# Mutational analysis of a nanobody designed against AglJ

The target was the glycosyltransferase AglJ.

Target sequence: MKICILMPALNEESSIGATINDMKFEKLKERGHDVEIVVVDGNSKDRTREIAKEKGARIIIEKRRGYGRAYRTGFEQCKDCDIIVTGDADGTYPFSTIPELVEMLEGGFDFITTDRFGSQEEGAMSRMHRVGNMVLSMTLRFLYGVDIRDSQSGMWIFRREKLDALNLTSDGMPLSEEIKIEAFSKLKAREVPIHYTKRIGEKKIRSFQDGFACFWFLFKKKLAE

Starting nanobody, numbered sequentially along the chain: EVQLVESGGGLVQPGGSLRLSCVGSGRYFDVYDMGWYRQAPGQEPEFLARIEFTGRTTYADSVKGRFTISRDLAKSTVYLQMDYLKPEDTAVYYCNADSSLLRRNAWGQGTQVTVSS

Predicted structure:
């Protein structure tokens, strides 16, 4: 099968090389899989694109703003893939575990999301972020009845052909929770744990507006049903 | 974090059988590879059998055909069925849980198996 590893990136020159190097695909190739790295670049001003290209990635430039916009553009540009794997280009997600995650997907699932609270490097997530993520995840469980612990994780593994069944509308941070709500209601989906580590490079501050947008989106989507 | 408790050891005659059990606790038991090892006094630990999270099994040549690993995910339990036991099988048997996803490895406290007339 063709596996596309899809990463949004904006000014990640210090981390994108190491993130790509963590992708150890020998098991996948031994099983007859082809792997492509796809970077959706938010018009970086540093060496992000050059480094990604040197590591063999296909580059897509998306100038429109938004975390969800980058993913939706990436999904559109990955129509030839059998499996899409997502994650950030900042060294926080364990891309070395993709072979195991693909194997779990092949075991009868359409969509797998990850639980960053299963195992974490010390200091990988602030207390504030942990509490905020718990509130969002609890709200999602209450409103939608979905059995997941981490509504905000950005590492997903899914069958590309199943994406057409999902109604994805957000160009912002709420896409992360939107895709999980959609997948758990419409597909055979599960959550698995991962080991989440500290970001490489300078910390980027997630705004309070993003957290509120995610919170409001949960109610907005529920009311539109 | 998974915690493991072995049971089922004891004294058995040569040619006999035992079934070891290892009960795990904790979230995500089904993402662990589970295994059995043994150690006799004065010897290095020996791998015996493993059942991967996929259900795929692997056996050491020394026990292939005599030992069978299995699991019951609903009970969070892994088993080692040991048949045609020999005095050389006398050891402390340990259950192991390993997950690359969680970067965790856990061991039980062990259970004694003694094969003697």
């Amino acid at each position: 099968m063709k596996i596309c590893i899809l990463m949004p990136a904006l000014n990640e020159e210090s981390s994108i090389g190491a993130t790509i190097n963590d992708m150890k695909f020998e098991k996948l190739k031994e099983r007859g899989h082809d792997v492509e790295i796809v970077v959706v670049d938010g018009n970086s001003k540093d060496r992000t694109r050059e480094i990604a290209k040197e590591k063999g990635a296909r580059i897509i430039i998306e100038k429109r703003r938004g975390y969800g916009r980058a993913y939706r553009t990436g999904f559109e540009q990955c129509k030839d893939c059998d499996i899409i794997v997502t994650g950030d280009a900042d060294g926080t997600y364990p891309f070395s575990t993709i072979p195991e995650l693909v194997e779990m997907l092949e075991g009868g699932f359409d969509f797998i999301t990850t639980d960053r609270f299963g195992s974490q490097e010390e200091g990988a997530m602030s207390r504030m972020h942990r509490v905020g993520n718990m509130v969002l995840s609890m709200t999602l469980r209450f409103l939608y009845g979905v059995d997941i612990r981490d509504s905000q994780s950005g590492m997903w593994i899914f069958r590309r052909e199943k994406l057409d069944a999902l109604n994805l509308t957000s160009d912002g941070m709420p896409l992360s929770e939107e895709i999980k709500i959609e997948a758990f209601s419409k597909l055979k989906a599960r959550e698995v744990p991962i080991h989440y580590t500290k970001r490489i490079g300078e910390k980027k501050i997630r705004s309070f507006q993003d957290g509120f947008a995610c919170f409001w989106f949960l109610f907005k989507k529920k009311l539109a049903e | 974090e998974v915690q493991l408790v072995e049971s089922g050891g004891g004294l058995v005659q040569p040619g006999g059988s035992l079934r070891l059990s290892c009960v795990g606790s904790g979230r995500y038991f089904d993402v662990y590879d589970m295994g059995w090892y043994r150690q006799a006094p004065g010897q290095e630990p020996e791998f015996l059998a493993r059942i991967e999270f996929t259900g795929r099994t692997t056996y050491a040549d020394s026990v292939k055909g005599r030992f069978t690993i299995s699991r019951d995910l609903a009970k969070s339990t892994v088993y080692l069925q040991m048949d045609y036991l020999k005095p050389e099988d006398t050891a402390v048997y340990y259950c192991n849980a390993d997950s690359s996803l969680l970067r965790r490895n856990a061991w039980g406290q062990g259970t004694q198996v003694t094969v003697s007339s």

All structures and changes in binding were predicted by computation, and none was measured experimentally.

(1) The first candidate, V31L/F53N/S100K, was predicted to weaken binding relative to the starting design, which remained the running best. In CDR2, Phe53 had rested against the helical target residues Glu100, Glu103 and Met104, whereas the smaller, polar Asn53 found no stable partner. In CDR3, Lys100 only grazed target Glu100, to which serine had hydrogen-bonded, and in CDR1, Leu31 shifted from target Met104 toward Arg190 and Val192. Binder Leu101 also lost its backbone hydrogen bond with target His195. Reduced contact with the helix was a plausible cause, although no single mutation could be blamed.

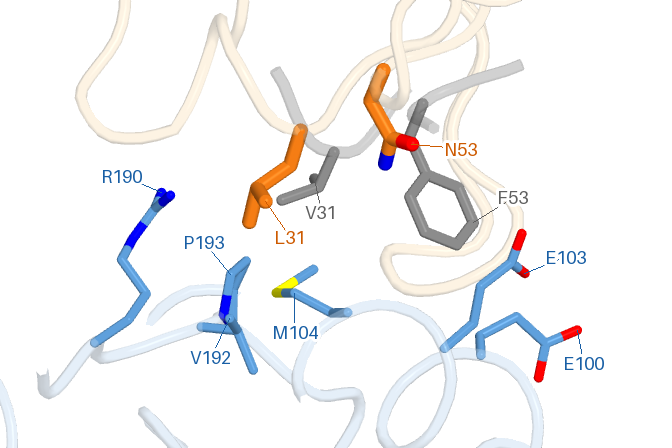
V31L and F53N are shown with old side chains in gray, new ones in orange, and target residues, including Glu103, Met104 and Pro193, in blue. Each close-up shows one of several predicted models, with close polar atoms joined by dashes; the text follows the consensus of the predictions, so the two can differ.

(2) R103S left predicted binding essentially unchanged and was not retained. Serine at this CDR3 position lay against target His195 as arginine had, suggesting that the contact required neither a long side chain nor a positive charge.

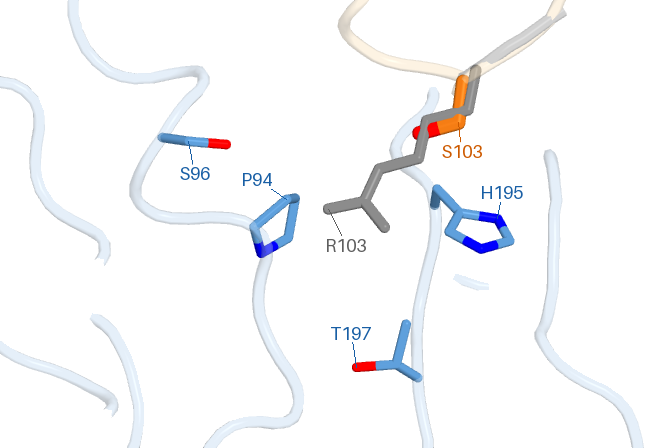
R103S is shown beside target Pro94, Ser96, His195 and Thr197.

(3) Y28F/V31A/L102R was strongly disfavored by the calculation. The nanobody could not be placed reliably, so only the former contacts offered clues. Phenylalanine lacked the hydroxyl of binder Tyr28, a residue that had hydrogen-bonded to target Asp115 and Glu191. Alanine offered less nonpolar surface than Val31 to target Met104 and Pro193, and arginine introduced a charge where Leu102 had met target Gly118, Ser119 and Pro193. These effects could not be separated.

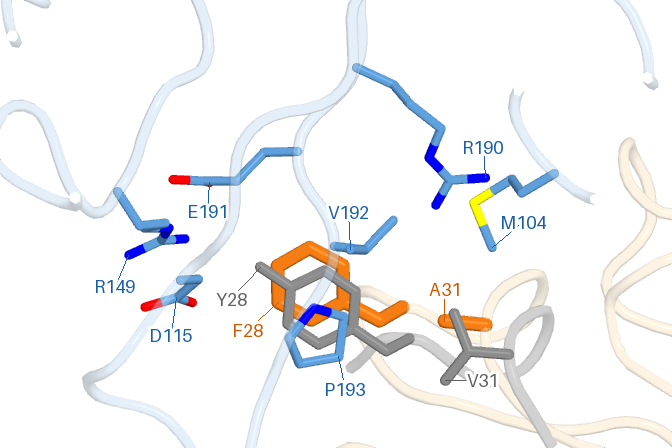
Y28F and V31A are shown near target Met104, Asp115, Glu191 and Pro193.

(4) With Y28D, predicted binding stayed about the same, and the running best kept its tyrosine. Aspartate gave up the hydrogen bonds to target Asp115 and Glu191 but formed a salt bridge with Arg149 and still touched Pro193. Elsewhere, binder Leu102 gained contact with target Ile194, while binder Val31 lost target Met104. The new charge pair may have compensated for the missing ring and its bonds.

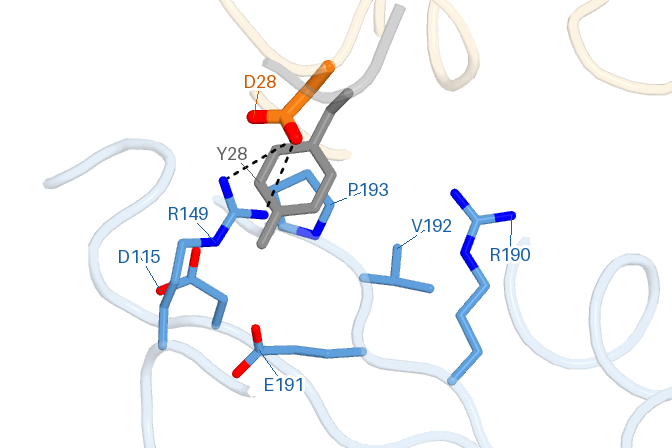
Y28D is shown among target Asp115, Arg149, Glu191 and Pro193.

(5) Y28R/V31D/T54R greatly reduced predicted binding, and no dependable model of the complex emerged. Judging from the earlier geometry, binder Arg28 could have been repelled by target Arg149, and Asp31 would have brought a charge onto the nonpolar surface of target Met104 and Pro193. Binder Thr54 had touched target Glu103, a possible partner for arginine, but any benefit there did not rescue the combination.

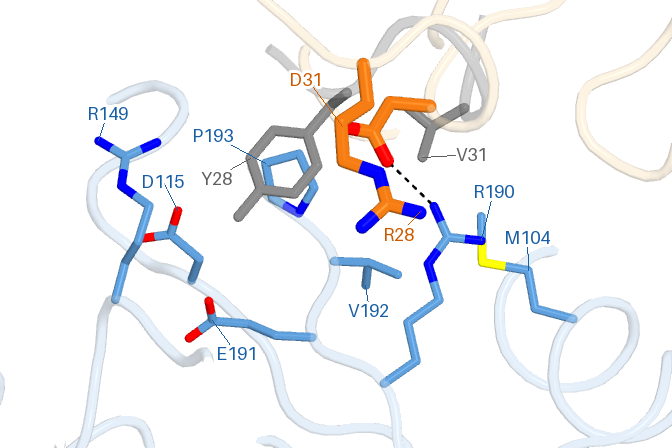
Y28R and V31D are shown with target Met104, Asp115, Arg149, Arg190 and Pro193.

(6) E52R/F53Y/R104Q was predicted to strengthen binding and became the running best. Binder Glu52 had made no lasting contact, whereas Arg52 formed a salt bridge with target Glu103, despite approaching the like charge of target Arg31. Tyr53 preserved the aromatic packing against target Glu100, Glu103 and Met104 and added a hydrogen bond to Glu103. In CDR3, Gln104 lost the hydrogen bond that arginine had made to the backbone of target Gly118. The gain probably came from a better match between CDR2 and the acidic helix, although none of the mutations was tested alone.

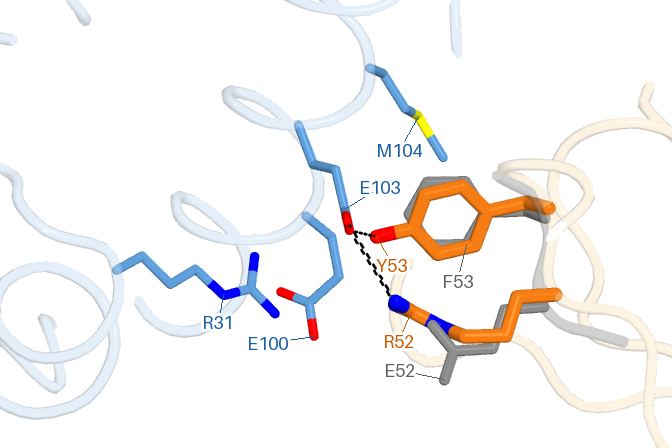
F53Y and E52R are shown with target Arg31, Glu100, Glu103 and Met104.

(7) V31L/T57L/S100L/L102S made little difference to predicted binding and was set aside. Leu31 exchanged target Met104 and Pro193 for Arg190 and Val192, Leu100 lost the hydrogen bond to target Glu100, and position 57 stayed out of contact. Ser102 kept the backbone hydrogen bond to target Ser119 and the contact with Pro193. Binder Tyr53 lost some helix packing, while binder Arg27 and Gln104 gained hydrogen bonds to the target backbone at Asp147 and Gly118, respectively. Gains and losses may have cancelled.

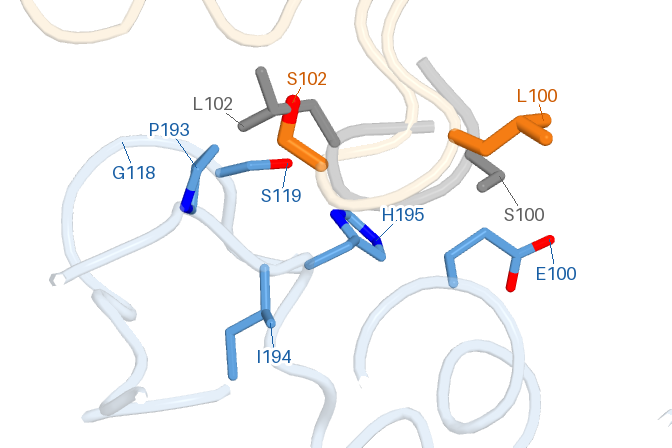
L102S and S100L are shown near target Glu100, Gly118, Ser119 and Pro193.

(8) V31L alone was predicted to weaken binding severely. Valine had fitted against target Met104 and Pro193, but with leucine no binding arrangement could be trusted. The longer side chain may have fitted this site poorly, consistent with its displacement in candidates 1 and 7. Its cost evidently depended on context, since the accompanying mutations in candidate 7 had offset it.

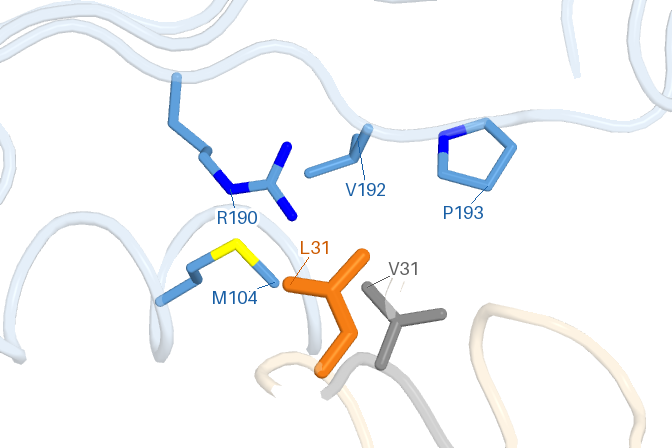
V31L is shown beside target Met104, Arg190, Val192 and Pro193.

(9) The calculation disfavored S100R/L101N/Q104N. Binder Leu101 had nestled among target Thr97, Leu101, Met104 and Val192, and asparagine retained only the backbone hydrogen bond with His195. Arg100 formed a salt bridge with target Glu100 but came close to the positive target Lys27, while Asn104 made no persistent contact. Loss of the leucine's hydrophobic packing seemed the likeliest cause, and the added salt bridge was not enough to make up the deficit.

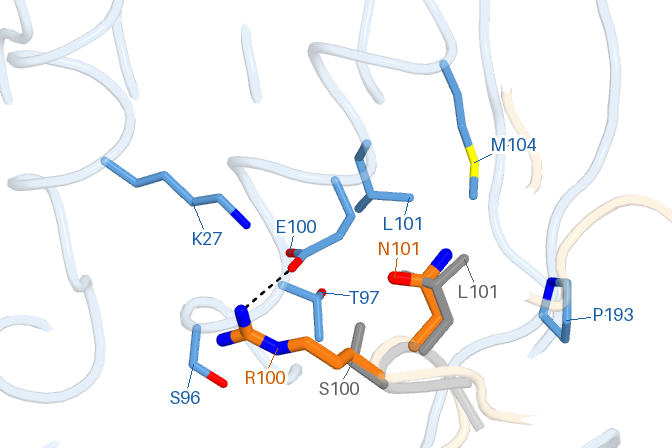
L101N and S100R are shown with target Lys27, Thr97, Glu100, Leu101 and Met104.

(10) Predicted binding was reduced by R52M/Y53N/R103Y. The uncharged Met52 lost the salt bridge to target Glu103, and Asn53 merely brushed Met104 where tyrosine had both packed and hydrogen-bonded against the helix. Binder Thr54 also lost contact with Glu103. Because Tyr103 still lay against target His195, the decline more probably arose in CDR2, echoing the asparagine substitution in candidate 1.

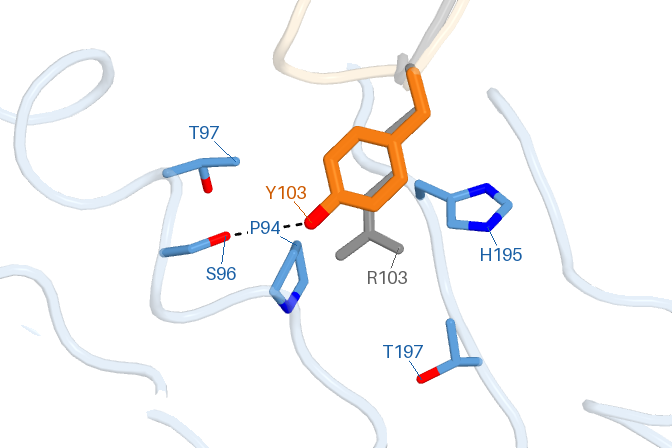
R103Y is shown near target Pro94, Ser96, Thr97, His195 and Thr197.

(11) V31M caused a large fall in predicted binding and left the nanobody's position uncertain. Methionine, like leucine, preserved the nonpolar character of the side chain but lengthened it. Together, the two single mutations suggested that the site at target Met104 and Pro193 preferred the compact shape of valine, and that hydrophobicity alone was insufficient.

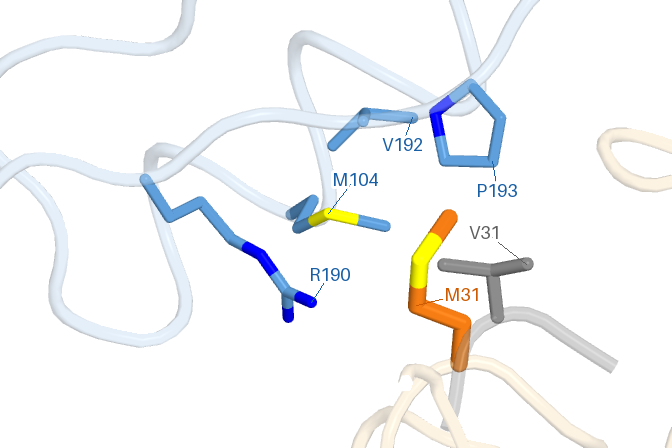
V31M is shown with target Met104, Arg190, Val192 and Pro193.

(12) S100P was roughly neutral in the calculation and was not carried forward. Proline replaced the serine's hydrogen bond to target Glu100 with packing against the same residue. That bond therefore appeared dispensable, and CDR3 seemed to tolerate a more constrained backbone here.

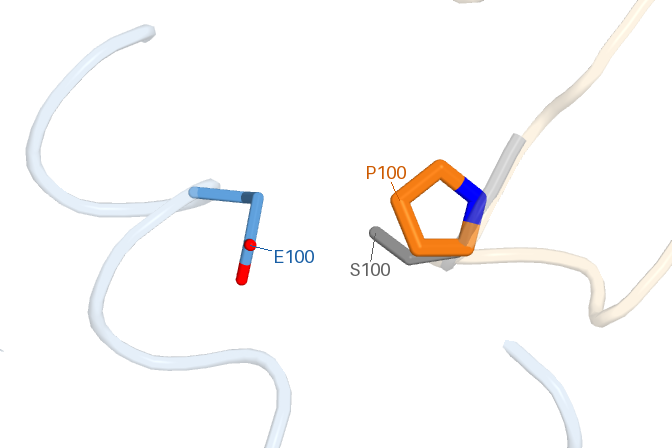
S100P is shown beside target Glu100.

(13) Y28E/Y53F/L101E/R103L was predicted to weaken binding greatly, and its contacts could not be assigned with confidence. The mutations removed the ring of Tyr28, the hydroxyl of Tyr53 and the charge of Arg103 from the binder. L101E was a particular suspect, because it would have placed a carboxylate against the nonpolar target Leu101, Met104 and Val192. Positions 28 and 103 had each tolerated a different substitution, but contributions from them could not be excluded.

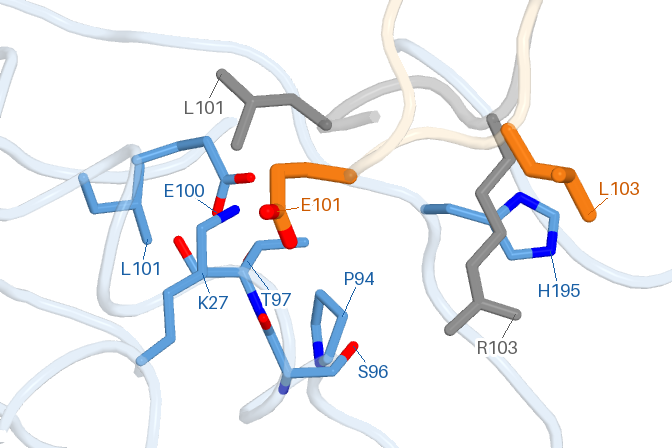
L101E and R103L, laid onto the earlier design's pose, are shown near target Thr97, Glu100, Leu101 and His195.

(14) L102S on its own improved predicted binding and was incorporated into the running best. Serine gave up the leucine's packing against target Gly118 and Ser119, kept the backbone hydrogen bond to Ser119 and the contact with Pro193, and reached Ile194. Binder Gln104 now hydrogen-bonded to the backbone of target Gly118 and rested against Ser119. The smaller side chain may have let CDR3 settle more closely against this target loop. That benefit might also have helped to offset V31L in candidate 7.

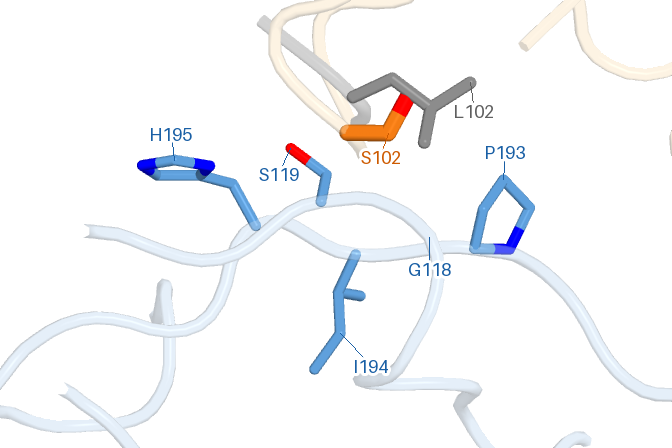
L102S is shown with target Gly118, Ser119, Pro193, Ile194 and His195.

(15) R52E/Y53F/S99T/S100G was disfavored by the calculation. Restoring the original CDR2 residues removed both the salt bridge from position 52 and the hydrogen bond from position 53 to target Glu103, although binder Arg56 formed a salt bridge with it instead. Thr99 made no stable contact, Gly100 only skimmed target Thr97, and binder Gln104 lost its packing against target Ser119. The result supported the inferred value of Arg52 and Tyr53, with the caveat that CDR3 had also changed.

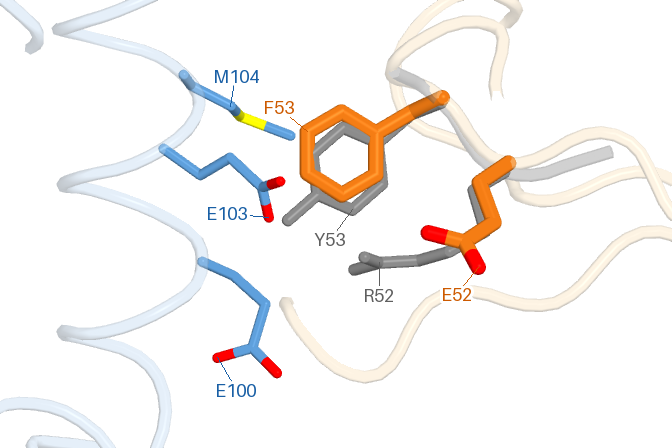
Y53F and R52E are shown beside target Glu100, Glu103 and Met104.

(16) M34V/D98Y/S99N/S100G was favored by the calculation, and all four mutations entered the running best. The contacts did not explain the gain. Binder positions 34 and 98 had no consistent target partner before or after, Asn99 and Gly100 made only glancing contact with target Pro193 and Thr97, respectively, and binder Tyr53 lost its packing against target Glu100. An indirect effect on the conformation of the binding loops was possible but remained conjecture.

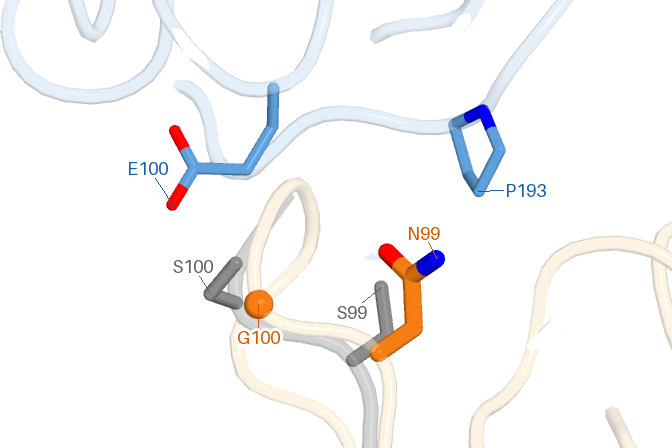
S100G and S99N are shown near target Glu100 and Pro193.

(17) R27Y/Y28F/V31E/N99K sharply reduced predicted binding and yielded no credible placement. In the running best, binder Arg27 had formed salt bridges with target Asp147 and Glu191, which tyrosine could not reproduce. Phe28 lacked the hydroxyl for bonding to target Asp115 and Glu191, and Glu31 would have brought both length and charge to target Met104 and Pro193. Lys99 replaced a residue with only marginal contact, so the combined disruption of CDR1 was the more plausible explanation.

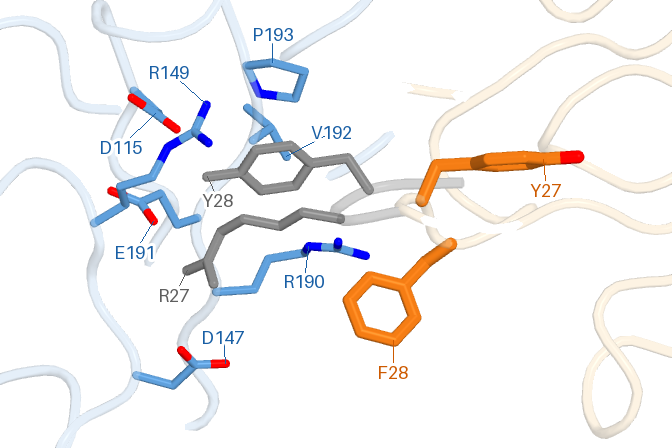
Y28F and R27Y, laid onto the earlier design's pose, are shown with target Asp115, Asp147, Arg149 and Glu191.

Candidate 16 was the best design overall, carrying M34V/E52R/F53Y/D98Y/S99N/S100G/L102S/R104Q. Its predicted binding was far stronger than that of the starting nanobody, although the interface was modelled with only moderate confidence.

Final sequence: EVQLVESGGGLVQPGGSLRLSCVGSGRYFDVYDVGWYRQAPGQEPEFLARIRYTGRTTYADSVKGRFTISRDLAKSTVYLQMDYLKPEDTAVYYCNAYNGLSRQNAWGQGTQVTVSS

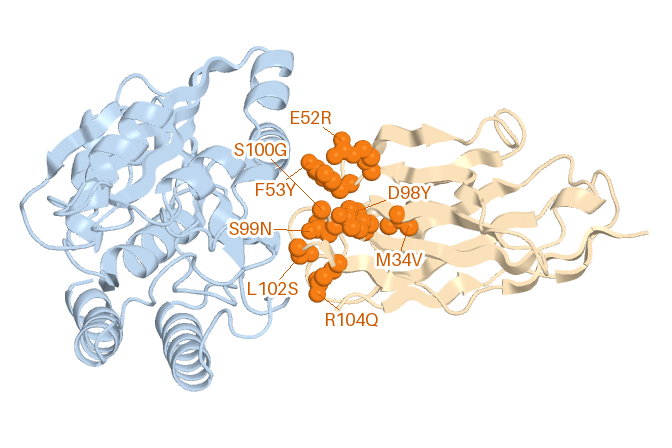
The final complex is shown with the target in pale blue, the binder in pale orange, and side chains that differ from the start as orange spheres.

Taken together, the predictions favored a binder with a closely fitted nonpolar center and polar partners around it. At the center, binder Val31 met target Met104 and Pro193, while binder Leu101 covered target Thr97, Leu101, Met104 and Val192 and paired with the backbone of His195. In CDR2, the favored combination was a positive residue at position 52 and a hydrogen-bonding aromatic at 53, both directed at target Glu103. In CDR3, a small serine at 102 was preferred to leucine beside the target loop at Gly118 and Ser119. In CDR1, Arg27 and Tyr28 engaged the acidic target residues Asp115, Asp147 and Glu191, and Asp30 paired with target Arg190. Support for these last assignments was weaker, since aspartate could replace Tyr28, Arg27 was never changed alone, and Asp30 was never varied.

Binder positions 100 and 103 were more permissive, accepting proline and serine, respectively. The predictions argued most directly against lengthening binder Val31. On the evidence of combined mutations, they also disfavored a charge at position 31, a polar or charged replacement for binder Leu101, and loss of the aromatic ring at position 53.